The target is a 2'-5' RNA ligase from Hymenobacteraceae, and the sequence shown may be one domain of it. Enzymes of this family carry two His-x-Thr motifs in the active site, here His39 to Thr41 and His124 to Thr126.

Target: MIAITSLLDKQTSERVSELTQLLEDKFGLNGVKITPYPHLTLLTAEIPDMEELKQYLELTCYEAQNFKIRTTGLGIFPGEHPVIYIPVLRTPPLNQFHGRLHSDVSEMSTEMGVYYNTNLWLPHITLALGDTTPPILGPVLSFLCQFNFNWEITLDNLTILQKCGEYYLKDEEFRFGRRELIY

The site takes in both motifs and their surroundings: strand residues such as Ala3, Phe77 and Val83, the stretch from Asn30 to Tyr37, and the loops around His81, Leu129 and Leu161. It is partly greasy, partly polar.

The binder is a 63-residue, three-helix minibinder. Helix 1 lies over the site and makes most of the contacts, helix 2 adds some around Ile34, His81 and Gly130, and helix 3 touches the edge.

Starting design, the first baseline: SNEERVESAALQFHILAEEVFIYKPGSITDEFMELFSEMVESILNGEADEELLERFRAVAESQ

The two are predicted to dock like this:
Amino acid sequence: MIAITSLLDKQTSERVSELTQLLEDKFGLNGVKITPYPHLTLLTAEIPDMEELKQYLELTCYEAQNFKIRTTGLGIFPGEHPVIYIPVLRTPPLNQFHGRLHSDVSEMSTEMGVYYNTNLWLPHITLALGDTTPPILGPVLSFLCQFNFNWEITLDNLTILQKCGEYYLKDEEFRFGRRELIY
Amino acid sequence: SNEERVESAALQFHILAEEVFIYKPGSITDEFMELFSEMVESILNGEADEELLERFRAVAESQ
């Protein structure tokens, strides 16, 4: 199973890292600090021919233009270890991009991760996971309410994780083409 | 480099763990939580423990 993600732009990555550091400093929450790259997961899949996928991503990203995605608010995924996150809005550009990517990758795959199907996908940026419990939610969310989560983020890459030996490596980052004018 | 190995392991671990916490919260076991805690400590110490990651993957996928 591989993952196709988008790494957040530098400014947004720094904002997320600052928030997660504050959550550790004030509440001892560090489960999310195992994540070296704040990111948005677009899909997971089983890909029998990785060279075919890489060629597809190279072409698709070369032809793509950077576009904006938007966040707003805070959310939780409930449970004994709730996940705290920043929702990413499913704006028409993002839905259209994700839908084409998901459809094209599904044609190359033997299995798609079901949680990223176009009717189920809830795009998000994770702030805390694993070491949370329901009693901590009130204090943490009250603390987070002082910050602004209405962000505009430039989506400019697809980055795959491929198994290399016993680990997935950050295998290849595919930057979007920079052609902003058509003559 | 060892830093790149640790970062890759950490990102893979994040994706596996997050799917369990989000979509399978009612089936989380003590074994999963113990392995999650061990993986967090390993990554924070700058280590990419291959055996621990494979044990964690097996437990996460069995949720």
């Amino acid at each position: 199973m591989i993952a196709i993600t988008s790494l957040l732009d530098k400014q947004t990555s720094e904002r997320v890292s600052e928030l997660t550091q504050l959550l550790e400093d004030k509440f001892g929450l560090n489960g999310v600090k195992i994540t070296p790259y704040p990111h948005l997961t677009l899909l997971t899949a089983e890909i029998p021919d990785m060279e075919e996928l890489k060629q597809y991503l190279e072409l698709t990203c070369y032809e793509a233009q950077n576009f904006k995605i938007r966040t707003t608010g805070l959310g939780i995924f409930p449970g004994e270890h709730p996940v705290i996150y920043i929702p990413v809005l499913r704006t028409p550009p993002l839905n259209q991009f994700h839908g084409r990517l998901h459809s094209d990758v599904s044609e190359m795959s033997t299995e798609m991760g079901v949680y990223y199907n176009t009717n189920l996908w809830l795009p998000h940026i994770t702030l805390a996971l694993g070491d949370t419990t329901p009693p901590i939610l009130g204090p943490v969310l009250s603390f987070l309410c002082q910050f602004n989560f209405n962000w505009e983020i430039t989506l400019d890459n697809l980055t795959i994780l491929q198994k290399c030996g016993e680990y997935y490596l950050k295998d290849e980052e595919f930057r979007f083409g920079r052609r902003e004018l058509i003559y | 480099s060892n830093e790149e190995r640790v970062e890759s392991a950490a990102l893979q671990f994040h994706i596996l763990a997050e799917e369990v916490f989000i979509y399978k919260p009612g089936s989380i076991t003590d074994e999963f939580m113990e392995l999650f805690s061990e993986m967090v400590e390993s990554i924070l110490n700058g280590e990419a423990d291959e055996e621990l990651l494979e044990r964690f993957r097996a437990v996460a996928e069995s949720q």

Every structure and every outcome below is computed, not measured, and any of them may be wrong.

The first mutant carries Leu11 to Tyr, Ile15 to Leu and Lys24 to Gly. After these substitutions, the binder is predicted to show a plain loss in affinity relative to the baseline, which stays as it is. In the baseline, Leu11 lies against the target's His39 and Leu161, Ile15 against Ala3 and Leu161, and Lys24 only grazes Tyr115. The mutant's placement is too uncertain to read new contacts, so the loss can't be pinned on any one substitution.

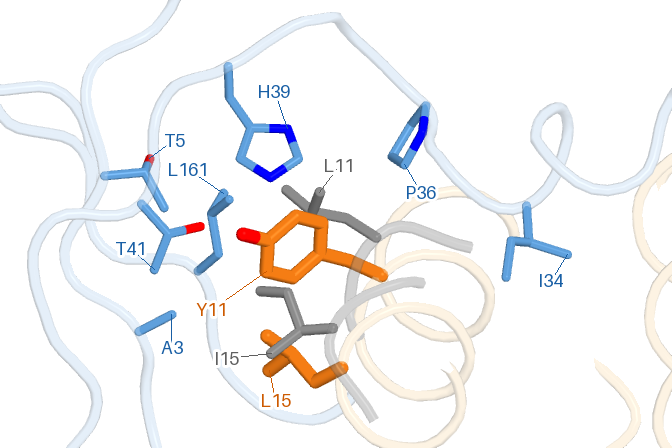
Leu11 to Tyr and Ile15 to Leu near target residues Ala3, His39 and Leu161, with the old side chains gray, the new ones orange and the target's residues blue. Dashes in these pictures mark polar contacts in a single prediction; the discussion ignores those that don't recur across predictions.

The next mutant combines Ser8 to Ala, Ala10 to Gly and Tyr23 to His. According to the structural model, the trio increases binding to the target, and it becomes the new baseline. Ser8 only grazes the target's Tyr168, whereas Ala8 rests on Leu169 and Lys170. Gly10 keeps a marginal touch near Ile34, as Ala10 did, and His23 stays on Tyr115. Losing a polar hydroxyl may help residue 8 settle there, but the three changes are not separated.

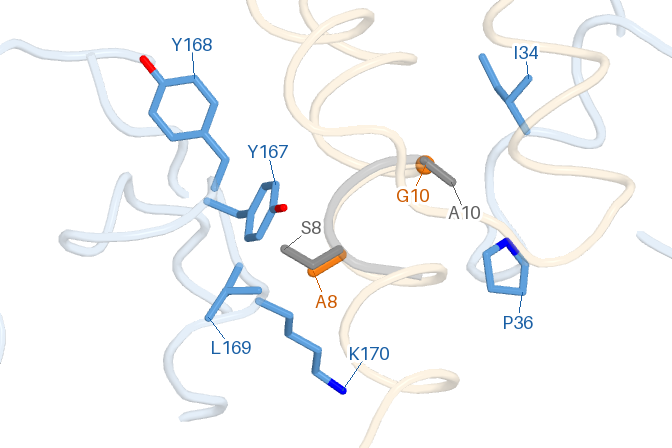
Ser8 to Ala and Ala10 to Gly, drawn with target residues Ile34, Tyr168, Leu169 and Lys170.

Now two neighbors on helix 1 change together: Leu11 to Phe and His14 to Phe. Predicted outcome of the pair: it stabilizes the complex with the target, and the baseline moves again. Phe11 keeps Leu11's contacts with Thr35, His39 and Leu161 and adds Tyr37. Phe14 keeps His14's contacts with Ile34, Thr35, His39, Thr126 and Leu129 and adds Val32. Nearby, the Gln12 side chain gains a hydrogen bond to the backbone of Cys164. The likely reason is more aromatic and nonpolar surface against the site, though the two rings share any credit.

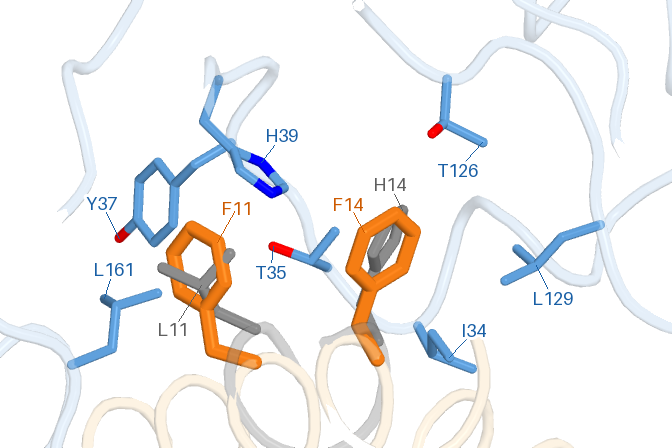
Leu11 to Phe and His14 to Phe among target residues Ile34, Tyr37, His39, Thr126 and Leu161.

The next mutant has a single substitution, Phe11 to Asn. From what the model says, it likely has little or no effect on binding, and the baseline stays. Phe11's contacts with the target's Tyr37 and His39 disappear, while Leu161 is kept. In exchange, Asn11 hydrogen-bonds to Thr35 and Asp171, although Gln12 loses its bond to Cys164. Perhaps the new polar contacts roughly repay the lost aromatic packing.

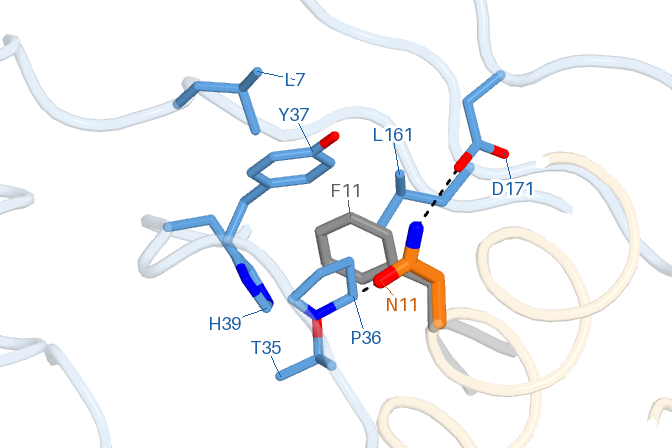
Phe11 to Asn, with target residues Thr35, Tyr37, His39, Leu161 and Asp171.

Ile22, farther along helix 1, is replaced by Tyr. After this substitution, the binder is predicted to show a large loss in affinity relative to the baseline, which is kept. Ile22 sits on the target's Phe77 and Val83. Tyr22 holds both, adds Tyr85 and His124, and hydrogen-bonds to Thr126, while Glu18 lets go of Leu129. The contacts alone would not predict such a drop; the larger side chain may carry a cost they don't show.

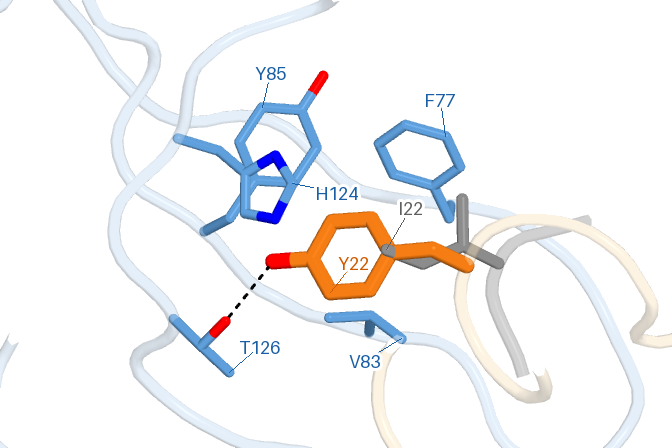
Ile22 to Tyr beside target residues Phe77, Val83, Tyr85, His124 and Thr126.

One turn back on the same helix, Glu18 is shortened to Asp. According to the structural model, this substitution strongly decreases binding to the target, so the baseline stands. Glu18 hydrogen-bonds to the target's His124 and Thr126 and also lies against His124 and Leu129. Asp keeps the negative charge, but no dependable placement emerges for the mutant. The shorter side chain probably can't reach the same partners as well.

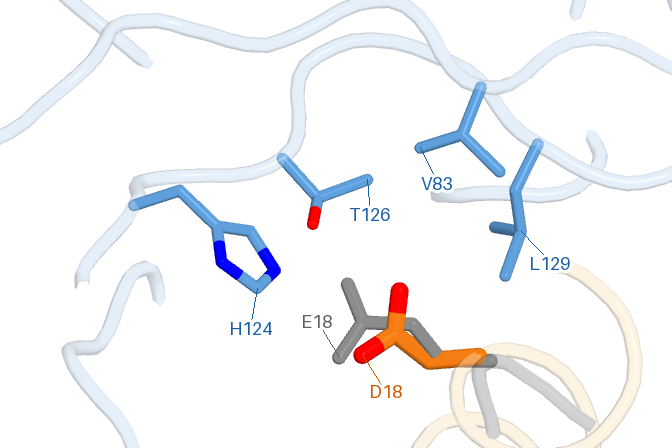
Glu18 to Asp, laid onto the earlier design's pose, near target residues His124, Thr126 and Leu129.

On helix 3, Glu50 becomes Gln. Predicted outcome of this substitution: it leaves the complex with the target about unchanged, and the baseline is retained. Glu50 touches the target's Cys164, and its side chain hydrogen-bonds to the backbone of Gly165. Gln50 shifts to Glu166, touching it and bonding to its backbone. Around it, Gln12 trades its hydrogen bond to Cys164 for contact with Tyr168. Gln is neutral but still hydrogen-bonds, which may be why little changes.

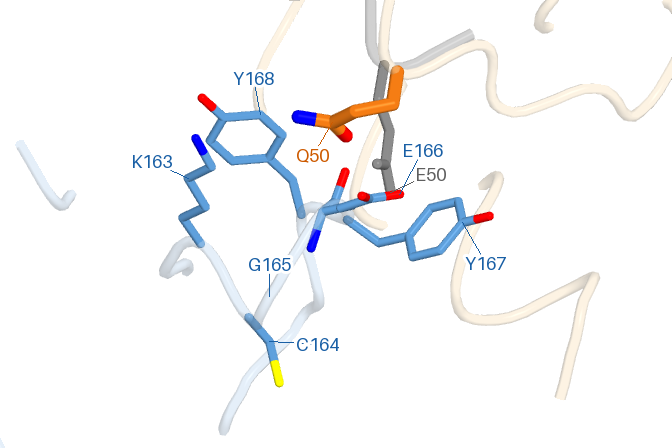
Glu50 to Gln by target residues Cys164, Gly165 and Glu166.

The next mutant brings together Gln12 to Glu, His23 to Tyr and Val40 to Thr. From what the model says, the set likely diminishes binding by a wide margin; the baseline stays. There, Gln12's side chain hydrogen-bonds to the backbone of the target's Gln162, Lys163 and Cys164, His23 rests on Tyr115, and Val40 meets Ile34. None of the new contacts can be read reliably. The negative charge at residue 12 may disturb that hydrogen bonding, but this is only a suspicion while three changes are mixed.

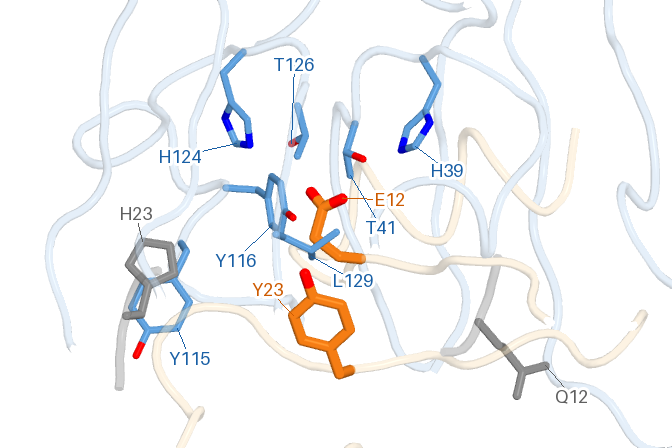
Gln12 to Glu and His23 to Tyr, laid onto the earlier design's pose, with Tyr115 and His124 among the target residues drawn.

Ala9 to Gly, Ile15 to Lys and Leu44 to Tyr come next. After these substitutions, the binder is predicted to show a large loss in affinity relative to the baseline, which is unchanged. In the baseline, Ala9 touches the target's Cys164, Ile15 covers Ala3, and Leu44 lies along Lys33. The mutant's pose is too unsure to show what replaces them. A charged Lys15 facing nonpolar Ala3 is one plausible problem, but the set does not isolate it.

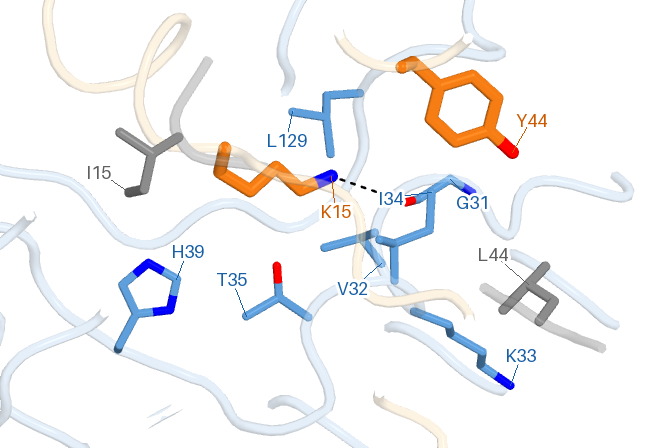
Ile15 to Lys and Leu44 to Tyr, with Lys33, Ile34 and His39 among the target residues drawn.

Ile22 changes again, this time to Phe, together with Ile43 to Leu. According to the structural model, the pair strongly decreases binding to the target, and the baseline holds. Phe22 keeps the target's Phe77 and Val83 and adds Tyr85 and Leu122; Leu43 remains on Ile34. Elsewhere, Gln12 loses its hydrogen bond to Cys164 and Glu50 its contact there. Those losses look small for so large a drop. As with Tyr22, a bigger side chain brings more contacts but no predicted benefit, though Leu43 could share the blame.

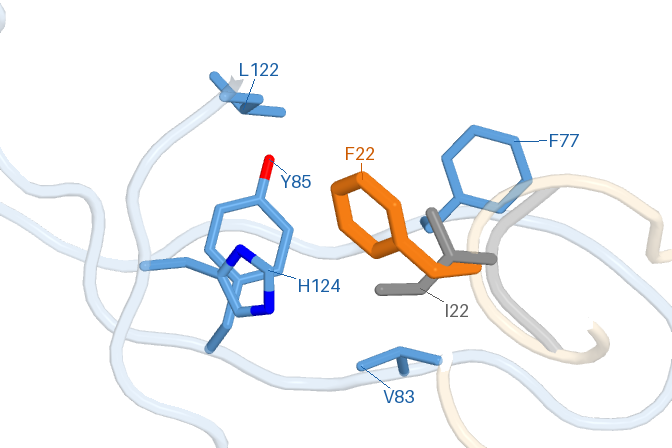
Ile22 to Phe among target residues Phe77, Val83, Tyr85 and Leu122.

The next mutant joins Phe13 to Gln, Glu18 to Met and Phe36 to Ile. Predicted outcome of the three: they strongly destabilize the complex with the target, so the baseline remains. Phe13 sits on the target's Ile34, Phe36 on Gly130, and Glu18 bonds to His124 and Thr126. No trustworthy pose shows the replacements at work. Met18 has no charge and can't replace Glu18's hydrogen bonds, a likely contributor but not a proven one.

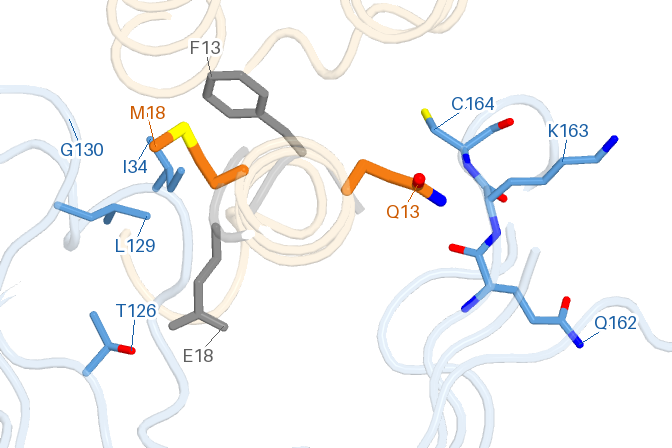
Phe13 to Gln and Glu18 to Met, laid onto the earlier design's pose, near target residues Ile34, Thr126 and Leu129.

Phe14 to Met, Glu19 to Trp and Lys24 to Trp follow. From what the model says, this mutant likely diminishes binding, plainly but not drastically, and the baseline stays. Met14 gives up the target's Val32 but keeps Phe14's other contacts. Trp19 remains on Tyr115, as Glu19 was, and Trp24 finds no lasting partner. Meanwhile Glu18 loses its hydrogen bond to His124 and its contact with Leu129. That weakened polar anchor may explain part of the loss; which substitution causes it is unclear.

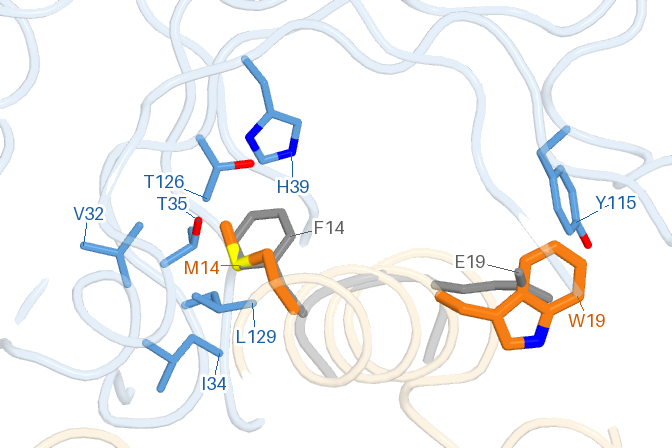
Phe14 to Met and Glu19 to Trp, with target residues Val32, His39, Tyr115 and Leu129.

Glu7 to Trp, Phe13 to Met and His23 to Ile are made together. After these substitutions, the binder is predicted to show a large loss in affinity relative to the baseline, which is kept. Glu7 lies against the target's Pro36 and Tyr37 and hydrogen-bonds to Tyr37, Phe13 covers Ile34, and His23 rests on Tyr115. The mutant's contacts can't be read with any assurance. Losing Glu7's carboxylate may matter, but the other two changes are equally open to suspicion.

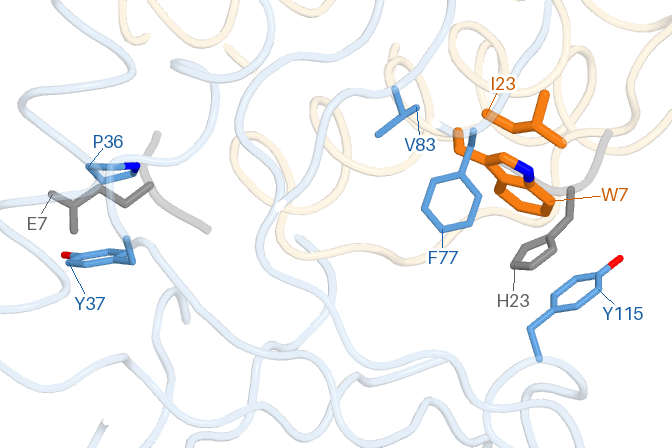
Glu7 to Trp and His23 to Ile, laid onto the earlier design's pose, by target residues Pro36, Tyr37 and Tyr115.

On helix 2, Val40 alone becomes Thr. According to the structural model, this substitution increases binding to the target, and the mutant becomes the baseline. Both side chains touch the target's Ile34, so the listed contacts do not explain the gain. Thr is close to Val in size but carries a hydroxyl, which evidently costs nothing here. The result also makes Thr40 an unlikely culprit in the earlier mutant that paired it with Glu12 and Tyr23.

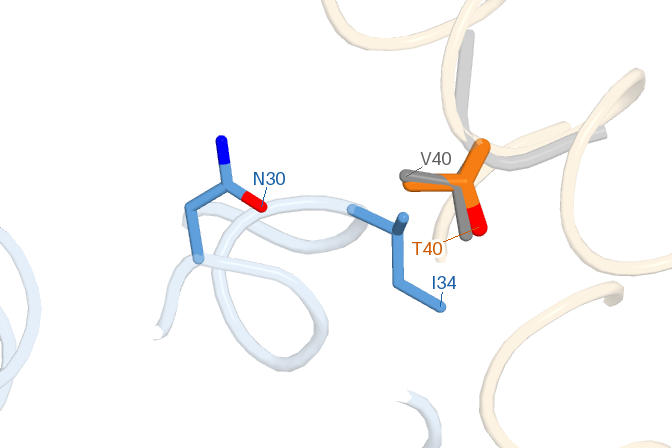
Val40 to Thr beside target residues Asn30 and Ile34.

Both helix 1 aromatics change next: Phe11 to Leu and Phe14 to Trp. Predicted outcome of the pair: it strongly destabilizes the complex with the target, leaving the baseline in place. Leu11 keeps the target's Thr35 and Leu161 and gains Pro36, but loses Thr5, Leu7, Tyr37 and His39. Trp14 retains all of Phe14's contacts and adds a hydrogen bond to His39. Asn11 also gave up Tyr37 and His39 without a clear penalty, so the bulk of Trp14 may be involved, but the contacts don't settle it.

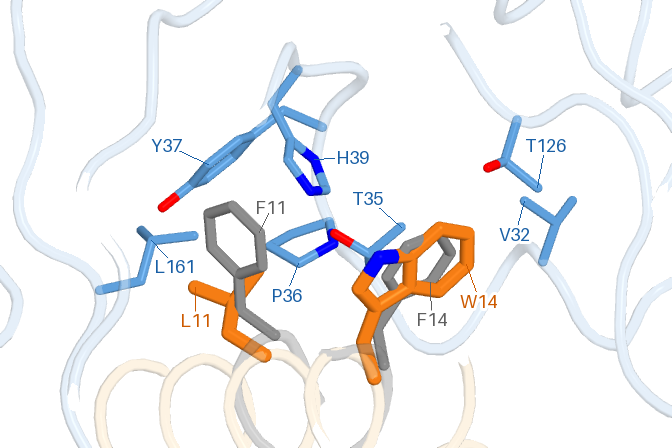
Phe11 to Leu and Phe14 to Trp, with Val32, Pro36, His39 and Thr126 among the target residues drawn.

Phe11 to Asn returns, now with Glu18 to Ala and Glu19 to Phe. From what the model says, the combination likely diminishes binding by a wide margin, and the baseline stays. The pose is too doubtful to give new contacts. Asn11 alone was about neutral in an earlier baseline, so suspicion shifts toward the other two. Ala18 can't make Glu18's side-chain hydrogen bonds to the target's His124 and Thr126; Phe19 replaces a Glu that rests on Tyr115.

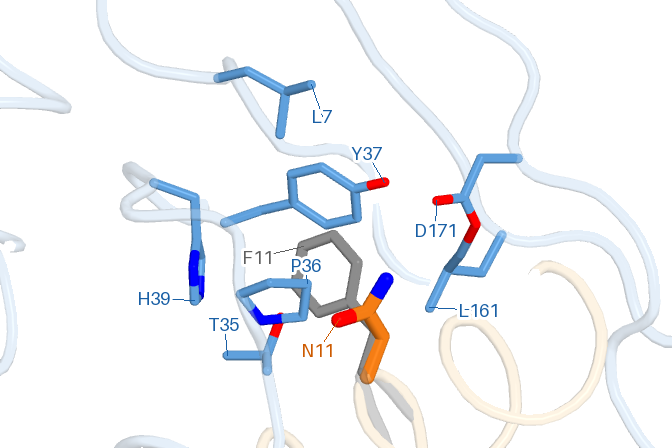
Phe11 to Asn, laid onto the earlier design's pose, near target residues Thr35, His39, Leu161 and Asp171.

The next mutant carries Phe13 to Leu, Ser37 to Arg and Ser42 to Leu. After these substitutions, the binder is predicted to show a gain in affinity over the baseline, and it takes that place. Leu13 stays on the target's Ile34, Arg37 just reaches His81, and Leu42 has no lasting contact. Leu44 gains Asn30 and Ile34, while Phe11 loses Leu7 and Phe14 loses Val32. Leu13 may suit nonpolar Ile34 with less bulk, but the gain belongs to the set.

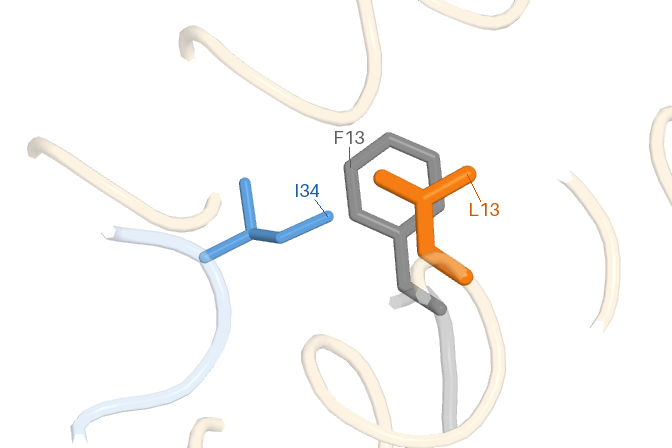
Phe13 to Leu against the target's Ile34.

This last baseline is the overall best, with a large predicted improvement over the starting design.

Final design: SNEERVEAAGFQLFILAEEVFIHKPGSITDEFMELFREMTELILNGEADEELLERFRAVAESQ

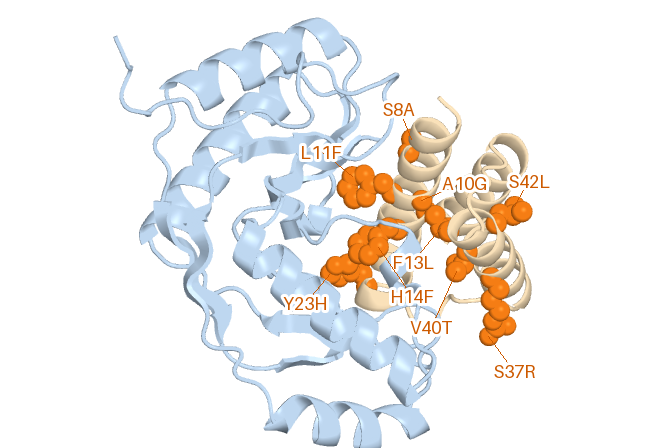
The whole final complex, target pale blue and binder pale orange, with side chains that differ from the start shown as orange spheres.

What do the predictions favor against this target? Above all, Glu at position 18, long enough and charged to hydrogen-bond with His124 and Thr126. Asp alone is strongly disfavored, and the sets containing Met or Ala there also do badly. Position 22 favors Ile on Phe77 and Val83: Tyr alone is costly, and Phe fares no better in company with Leu43. Extra contacts are no guarantee of a better design.

Near His39, Phe at 11 and 14 arrives in a favorable pair. Position 11 also tolerates Asn, while Met or Trp at 14 appears only in losing sets. Around Ile34, Thr40 is favored over Val, and Leu13 comes with a gain that it shares. At the edge, 50 accepts Glu or Gln. Keeping Glu7 by Tyr37, Gln12 by the 162 to 164 backbone, and a small nonpolar residue at 15 by Ala3 is the cautious choice, since changes there were only tried in losing groups. The things to avoid are a shortened or uncharged residue 18 and a bulky ring at 22.